# Point mutations in a minibinder against ribosomal protein bL27

The surface covered by the binder was a largely hydrophobic stretch of β-strands on bL27, a protein of the bacterial large ribosomal subunit. Valine, alanine and isoleucine lay there alongside aromatic residues, a pair of glycines and lysines. The 66-residue minibinder met this surface with two helices and their adjoining loops.

Target sequence: MAHKKAGGASAQQKGNVAGKRLGIKVSGGSVVKPGQIIARQRGKTFLPGNNVGMGKDFTIYSLVNGIVAFVYATRRKKKINVVLSKQSQAA

Starting binder sequence: DEEEERRMAIAVIRALLEIGFTAKETIRTIKSLFPRMSLRMVIKLVYMNSDDPQDVMDQAKEVMAQ

The predicted pose of the binder on its target:
């Protein structure tokens, strides 16, 4: 219990927008692990699909080991799925 | 739209084959992810993106036969 991290109050950095790091971080077909961020977005540009979560800041992340797949949810909306890697236990 | 969907499917197909999915497993997975894509189109895309297209055709017969 010795660690003190005094940094949780800095929530107002929205003035620092030069070089924002929004966007796709992992392309379709890429391997991902649980908790790995797939996309950072400001709104629901992409919806969370199978084996994918979305945080309060709309960040899309994987829930499992697998392969990222971008698919259409509707004609104008895409969602991000992760295909569970069944080969992860092959060894 | 349709062309982009094929591109998205191809990216997943290549990844699945690379990590050791069989052609049959790949076809079934892609059909599930892209339900509006016909089975014939899915098989074609897997065939065109496989290092062993004969194996794809052999296993596609099993998928079609159920």
């Amino acid at each position: 219990m010795a660690h003190k991290k005094a940094g949780g109050a800095s929530a107002q950095q929205k003035g620092n927008v030069a070089g924002k790091r929004l966007g796709i971080k992992v392309s379709g077909g890429s391997v991902v692990k649980p908790g790995q961020i797939i996309a950072r977005q400001r709104g629901k540009t992409f919806l969370p699909g199978n084996n994918v979560g979305m945080g309060k800041d709309f960040t899309i992340y994987s829930l499992v080991n697998g392969i990222v797949a971008f698919v259409y949810a509707t004609r104008r909306k895409k969602k991000i799925n992760v295909v569970l890697s069944k080969q992860s236990q092959a060894a | 739209d349709e062309e982009e969907e094929r591109r998205m499917a191809i990216a997943v197909i290549r990844a699945l084959l690379e990590i050791g999915f069989t052609a049959k497993e790949t076809i079934r997975t892609i059909k599930s992810l892209f339900p509006r894509m016909s089975l014939r189109m899915v098989i074609k895309l897997v065939y065109m993106n496989s290092d062993d297209p004969q194996d794809v055709m052999d296993q596609a017969k099993e998928v079609m036969a159920q």

All structures and binding outcomes described here were computational predictions, and none was measured. Each mutant was made from the template, meaning the best design up to that point, and was compared with it. All mutations were in the binder, and residues of bL27 are always marked as the target's.

## 1. E25D

E25, in helix 2, formed a salt bridge with target K86. Shortening it to aspartate was predicted to impair binding, and the starting design remained the template. The mutant could not be placed reliably on the target, so its contacts were unknown. Aspartate keeps the negative charge but has one methylene fewer, which may have left the carboxylate too far from the lysine.

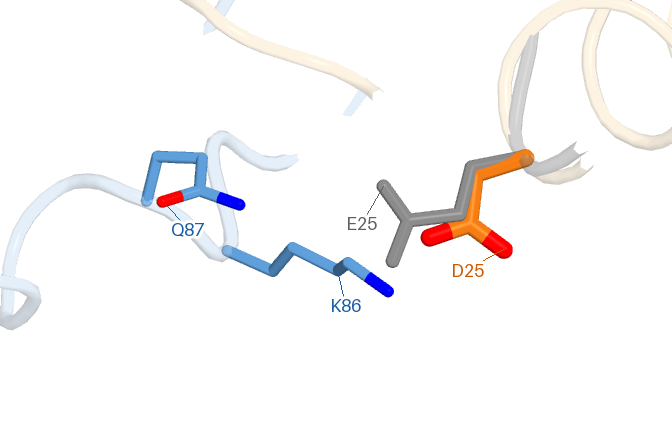
E25D overlaid on the template's pose near target K86 and Q87, with the old side chain in gray, the new one in orange and target residues in blue. The close-ups each come from a single predicted structure, whose polar contacts are dashed; only those that persist from model to model count as bonds in the text.

## 2. A11W

A11, in helix 1, only grazed target G28 and G29. With tryptophan in its place the design ranked worse, and alanine was kept. The model gave no trustworthy arrangement of the complex. Glycines leave the target's backbone exposed without necessarily forming a pocket, so there may have been no room for a large, rigid indole.

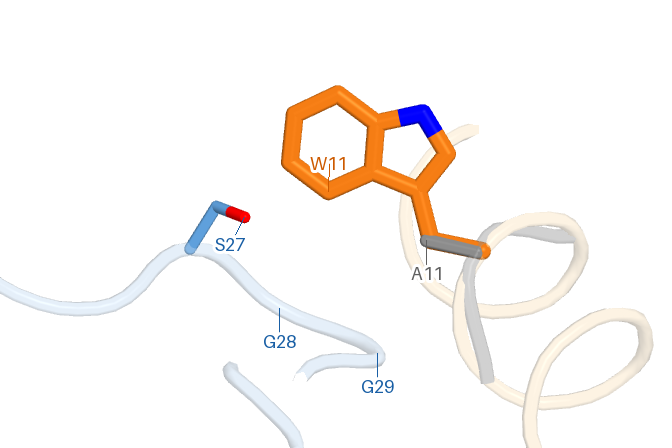
A11W superimposed on the template's pose, beside target S27, G28 and G29.

## 3. E5V

Valine replaced E5, which lay against target Y72 near the beginning of helix 1. Predicted affinity decreased, so the mutation was dropped. The binder's position became uncertain, leaving no new contacts to inspect. The methylenes of glutamate can rest against an aromatic ring, and the shorter valine may have lacked that reach. Its β-branched side chain is also less suited to a helix.

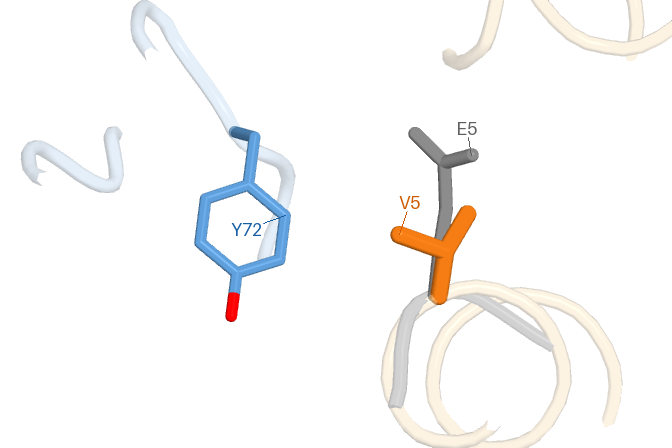
E5V shown with target Y72.

## 4. L16F

L16, in helix 1, made only marginal contact with target I67 and V83. The phenylalanine mutant was less likely to bind, by the model, and was set aside. No dependable binding geometry emerged. Although both target residues are hydrophobic, the space beside them may have been the wrong size or shape for a flat aromatic ring.

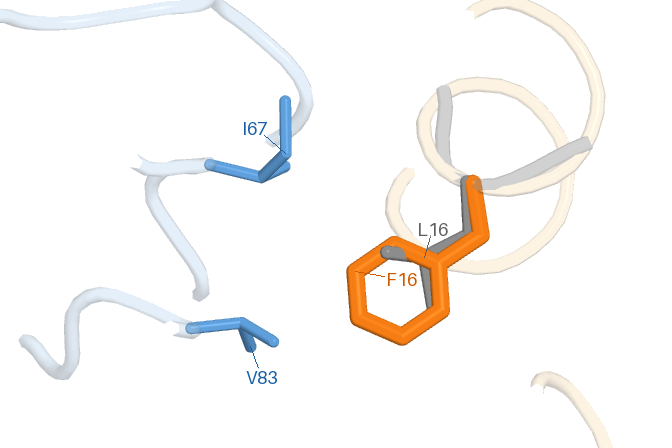
L16F laid over the template's pose, with target I67 and V83.

## 5. A15Y

The methyl group of A15, in helix 1, sat against target G29 and I67. Mutation to tyrosine was expected to reduce affinity, and the template stayed as it was. The prediction did not settle on a credible complex. Since alanine already reached the target, a much larger side chain probably held the helix away from the surface.

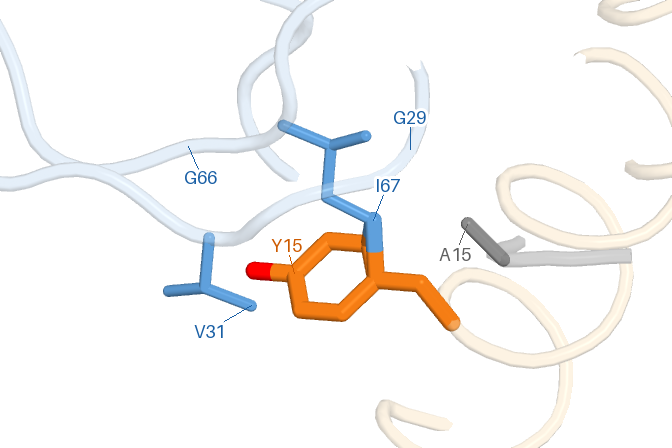
A15Y among target G29, V31, G66 and I67.

## 6. F34Y

F34, in the loop after helix 2, rested on target V71. Changing it to tyrosine added a hydroxyl to the ring. The mutant ranked far better and became the template.

Y34 kept the contact with target V71 and formed a hydrogen bond to the backbone of target F70. That bond was the likely source of the gain. A strand can present backbone groups that lack a partner, and a ring already seated nearby can deliver a hydroxyl to one without giving up its packing.

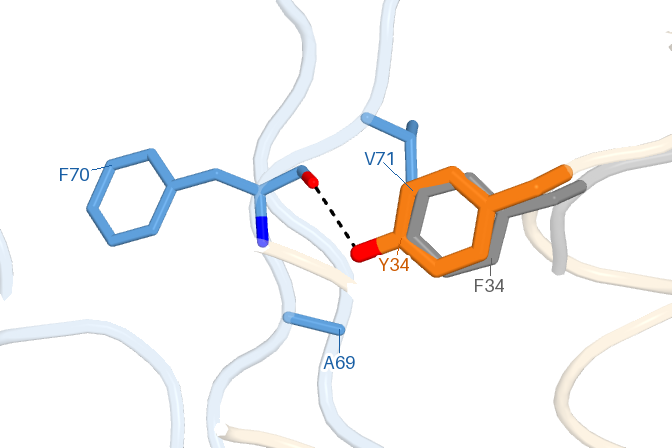
F34Y alongside target A69, F70 and V71.

## 7. A11L

On the template carrying Y34, leucine replaced A11, the helix 1 residue that brushed target G28 and G29. Predicted affinity was essentially unchanged, and the mutation was not carried forward. L11 did settle against target G28, but covering a glycine probably buried too little hydrophobic surface to matter. Leucine is smaller and more adaptable than tryptophan, which may explain why it was tolerated, although the two were tested on different templates.

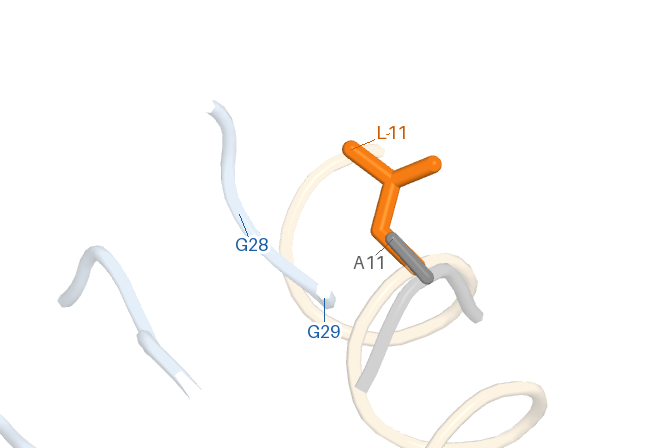
A11L next to target G28 and G29.

## 8. L33F

L33, in helix 2, nestled among target A69, V71, N81 and V83. Phenylalanine at this position was predicted to impair binding severely, so leucine stayed. F33 touched the same target residues, and the contacts alone therefore did not explain the loss. One possibility was that the broad, rigid ring could occupy this site only with strain, whereas the branched end of leucine matched its contours.

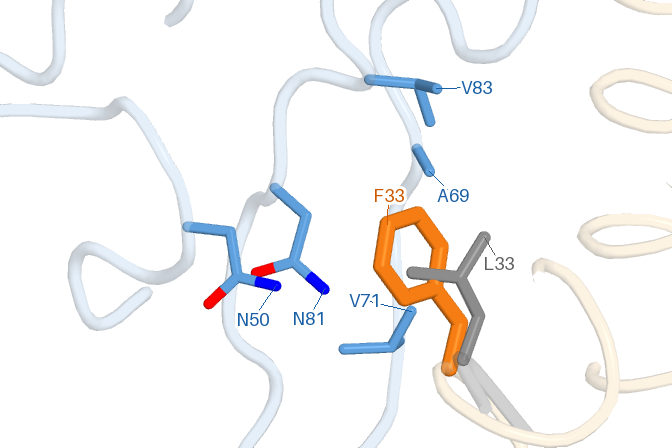
L33F with target N50, A69, V71, N81 and V83.

## 9. P35G

P35, in the loop just beyond Y34, had no persistent contact with the target. Its glycine mutant ranked about the same, and the template kept proline. G35 did not engage the target either. Exchanging the most constrained residue for the most flexible apparently mattered little at a position outside the interface.

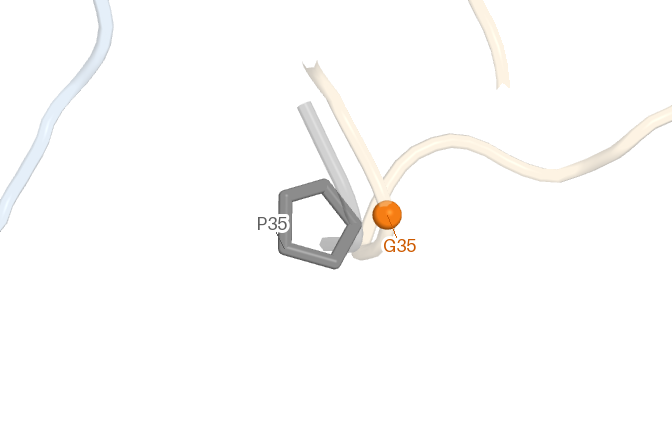
P35G, with no target residue near enough to be drawn.

## 10. I19N

I19, in helix 1, leaned on target I67 and S85 and was changed to asparagine. By the model, this mutant was more likely to bind, and it became the template, now carrying N19 and Y34.

N19 still touched target I67, lost the contact with target S85 and gained no hydrogen bond to the target, so the contacts offered no clear reason for the improvement. A polar amide may simply have suited the border between the hydrophobic strands and a more polar loop.

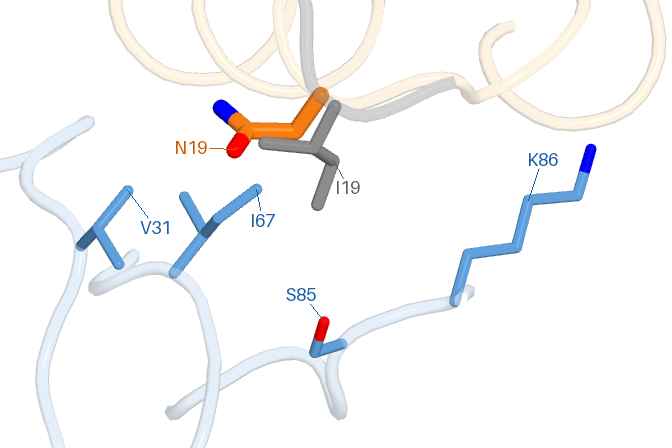
I19N near target V31, I67, S85 and K86.

## 11. D1S

Serine replaced D1, the binder's N-terminal residue, which scarcely reached target Y72. Predicted affinity increased, and S1 joined N19 and Y34 in the template.

S1 formed a hydrogen bond to target Y72 through its own backbone, so the side chain's role was probably indirect. Serine may have let the terminus lie closer to the tyrosine, or eased repulsion within the acidic run that began the binder.

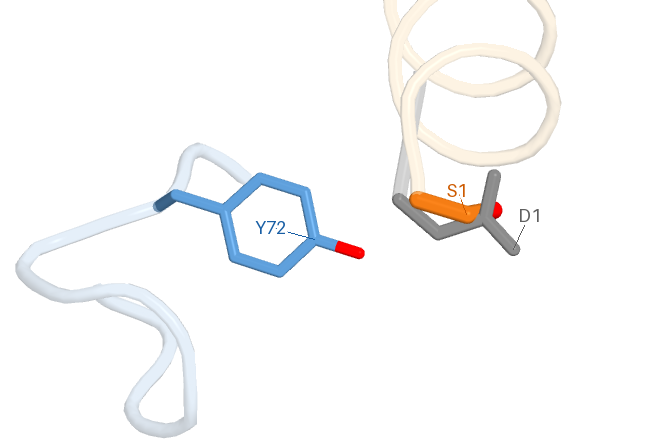
D1S beside target Y72.

## 12. S1T

S1, with its backbone hydrogen bond to target Y72, was mutated to threonine. The design ranked far worse, and serine was retained. T1 made the same backbone bond, leaving the large drop unexplained by the contacts. The added methyl group may have restricted the conformations open to the terminus at the start of helix 1.

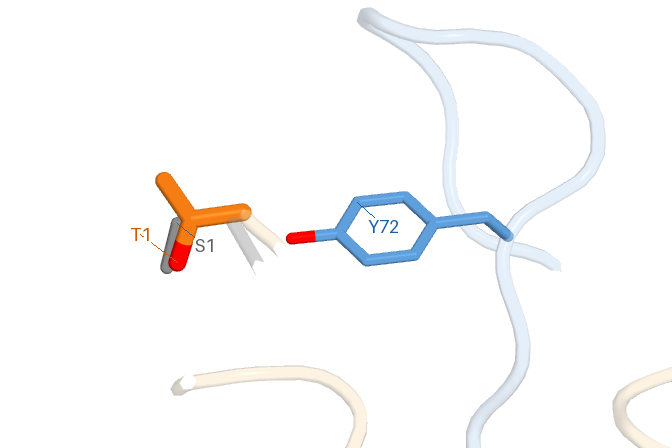
S1T beside target Y72.

## 13. Y34M

Methionine was substituted for Y34, the loop residue that covered target V71 and hydrogen-bonded to the backbone of target F70. The mutation was expected to reduce affinity and was not kept.

M34 preserved the contact with target V71, but the hydrogen bond disappeared, and binder L33 also lost its contact with target A69. Both phenylalanine and methionine thus supplied packing here yet ranked below tyrosine, which supported the inference that the hydroxyl was the distinguishing feature.

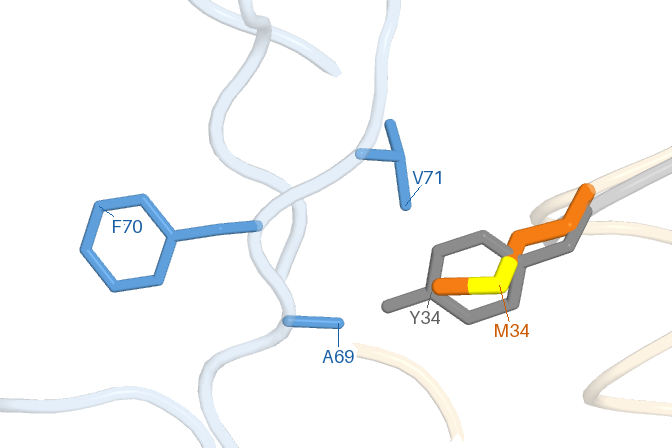
Y34M alongside target A69, F70 and V71.

## 14. F21D

F21, in the loop between helices 1 and 2, lay against target V83 and K86 in this template. Predicted affinity decreased when it became aspartate, and phenylalanine stayed.

D21 formed hydrogen bonds to target S85 and to the backbone of target K86, while binder L16 gained a contact with target I67. These additions apparently did not repay the loss of the ring's packing. A carboxylate must shed bound water to make such bonds, so their net value can be small.

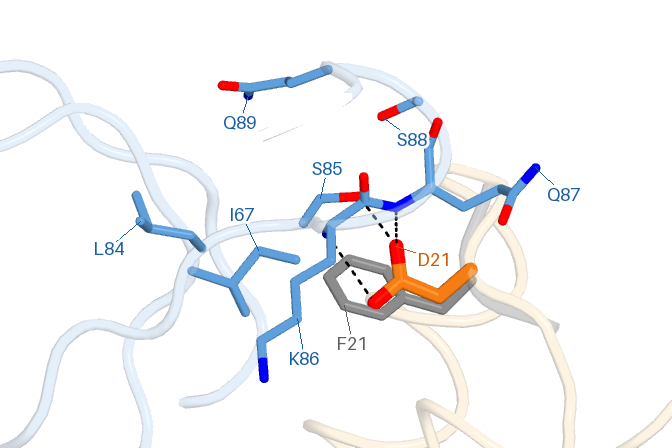
F21D with target I67 and the target segment from L84 to Q89.

## 15. F21E

The same F21, resting on target V83 and K86, was changed to glutamate. This mutant was far less likely to bind, by the model, and the template was unchanged.

E21 hydrogen-bonded to the backbone of target K86 but not to target S85. Elsewhere, binder L16 met target I67 and binder N19 met target Q87. Both acidic replacements gave up the aromatic packing, and glutamate may have fared worse because its longer, more mobile side chain recovered less through hydrogen bonding.

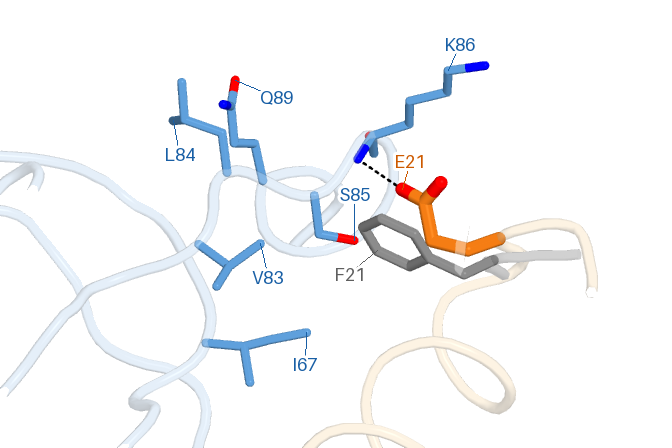
F21E among target I67, V83, L84, S85, K86 and Q89.

## 16. L33I

In this template, L33 of helix 2 contacted target A69, V71 and N81. Its isomer isoleucine was predicted to impair binding and was not adopted. I33 held on to target A69 but no longer packed against target V71 or N81. Moving the branch point toward the backbone probably withdrew bulk from the tip, where it met the target. Together with L33F, this suggested that the site depended on shape as well as hydrophobicity.

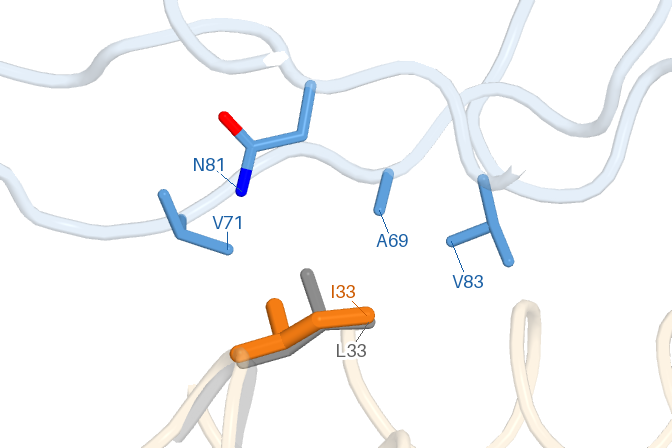
L33I with target A69, V71, N81 and V83.

## The best design and what the predictions favored

The best design was mutant 11, which combined F34Y, I19N and D1S. It ranked far better than the starting binder, and its interface was predicted with confidence.

Final binder sequence: SEEEERRMAIAVIRALLENGFTAKETIRTIKSLYPRMSLRMVIKLVYMNSDDPQDVMDQAKEVMAQ

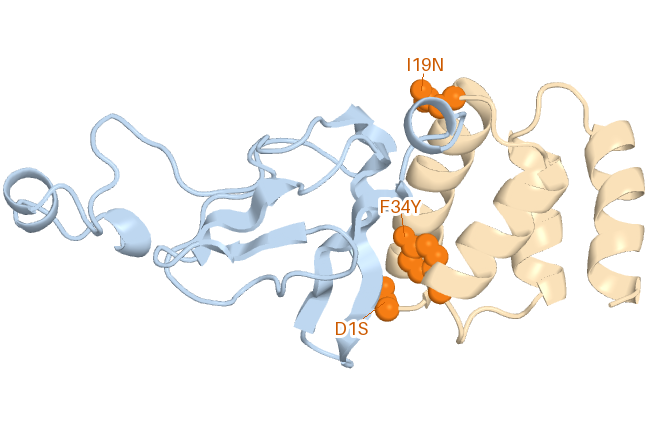
The final complex, with the target in pale blue, the binder in pale orange and the side chains that differ from the start as orange spheres.

The predictions favored close-fitting side chains across the target's strands: leucine at binder position 33 over target A69, V71 and N81, a small alanine at 15 against target G29 and I67, and leucine at 16 beside target V83. Binder M8, V12 and T29 also packed on this surface but were never varied.

Around them, the model preferred tyrosine at 34, combining packing with a hydrogen bond to the backbone of target F70, and asparagine over isoleucine at 19. Target K86 was best served by phenylalanine at 21 and the reach of glutamate at 25. Near target Y72, serine at 1 and glutamate at 5 were favored, while the unvaried binder E4 bonded to that tyrosine and formed a salt bridge with target K78. Leucine at 11 and glycine at 35 were tolerated without benefit.

The predictions argued against aromatic bulk at binder positions 11, 15, 16 and 33, against β-branched replacements at 1, 5 and 33, and against shortening the acid at 25. They also disfavored removing the hydroxyl at 34, or trading the ring at 21 for a carboxylate, even one that made new hydrogen bonds.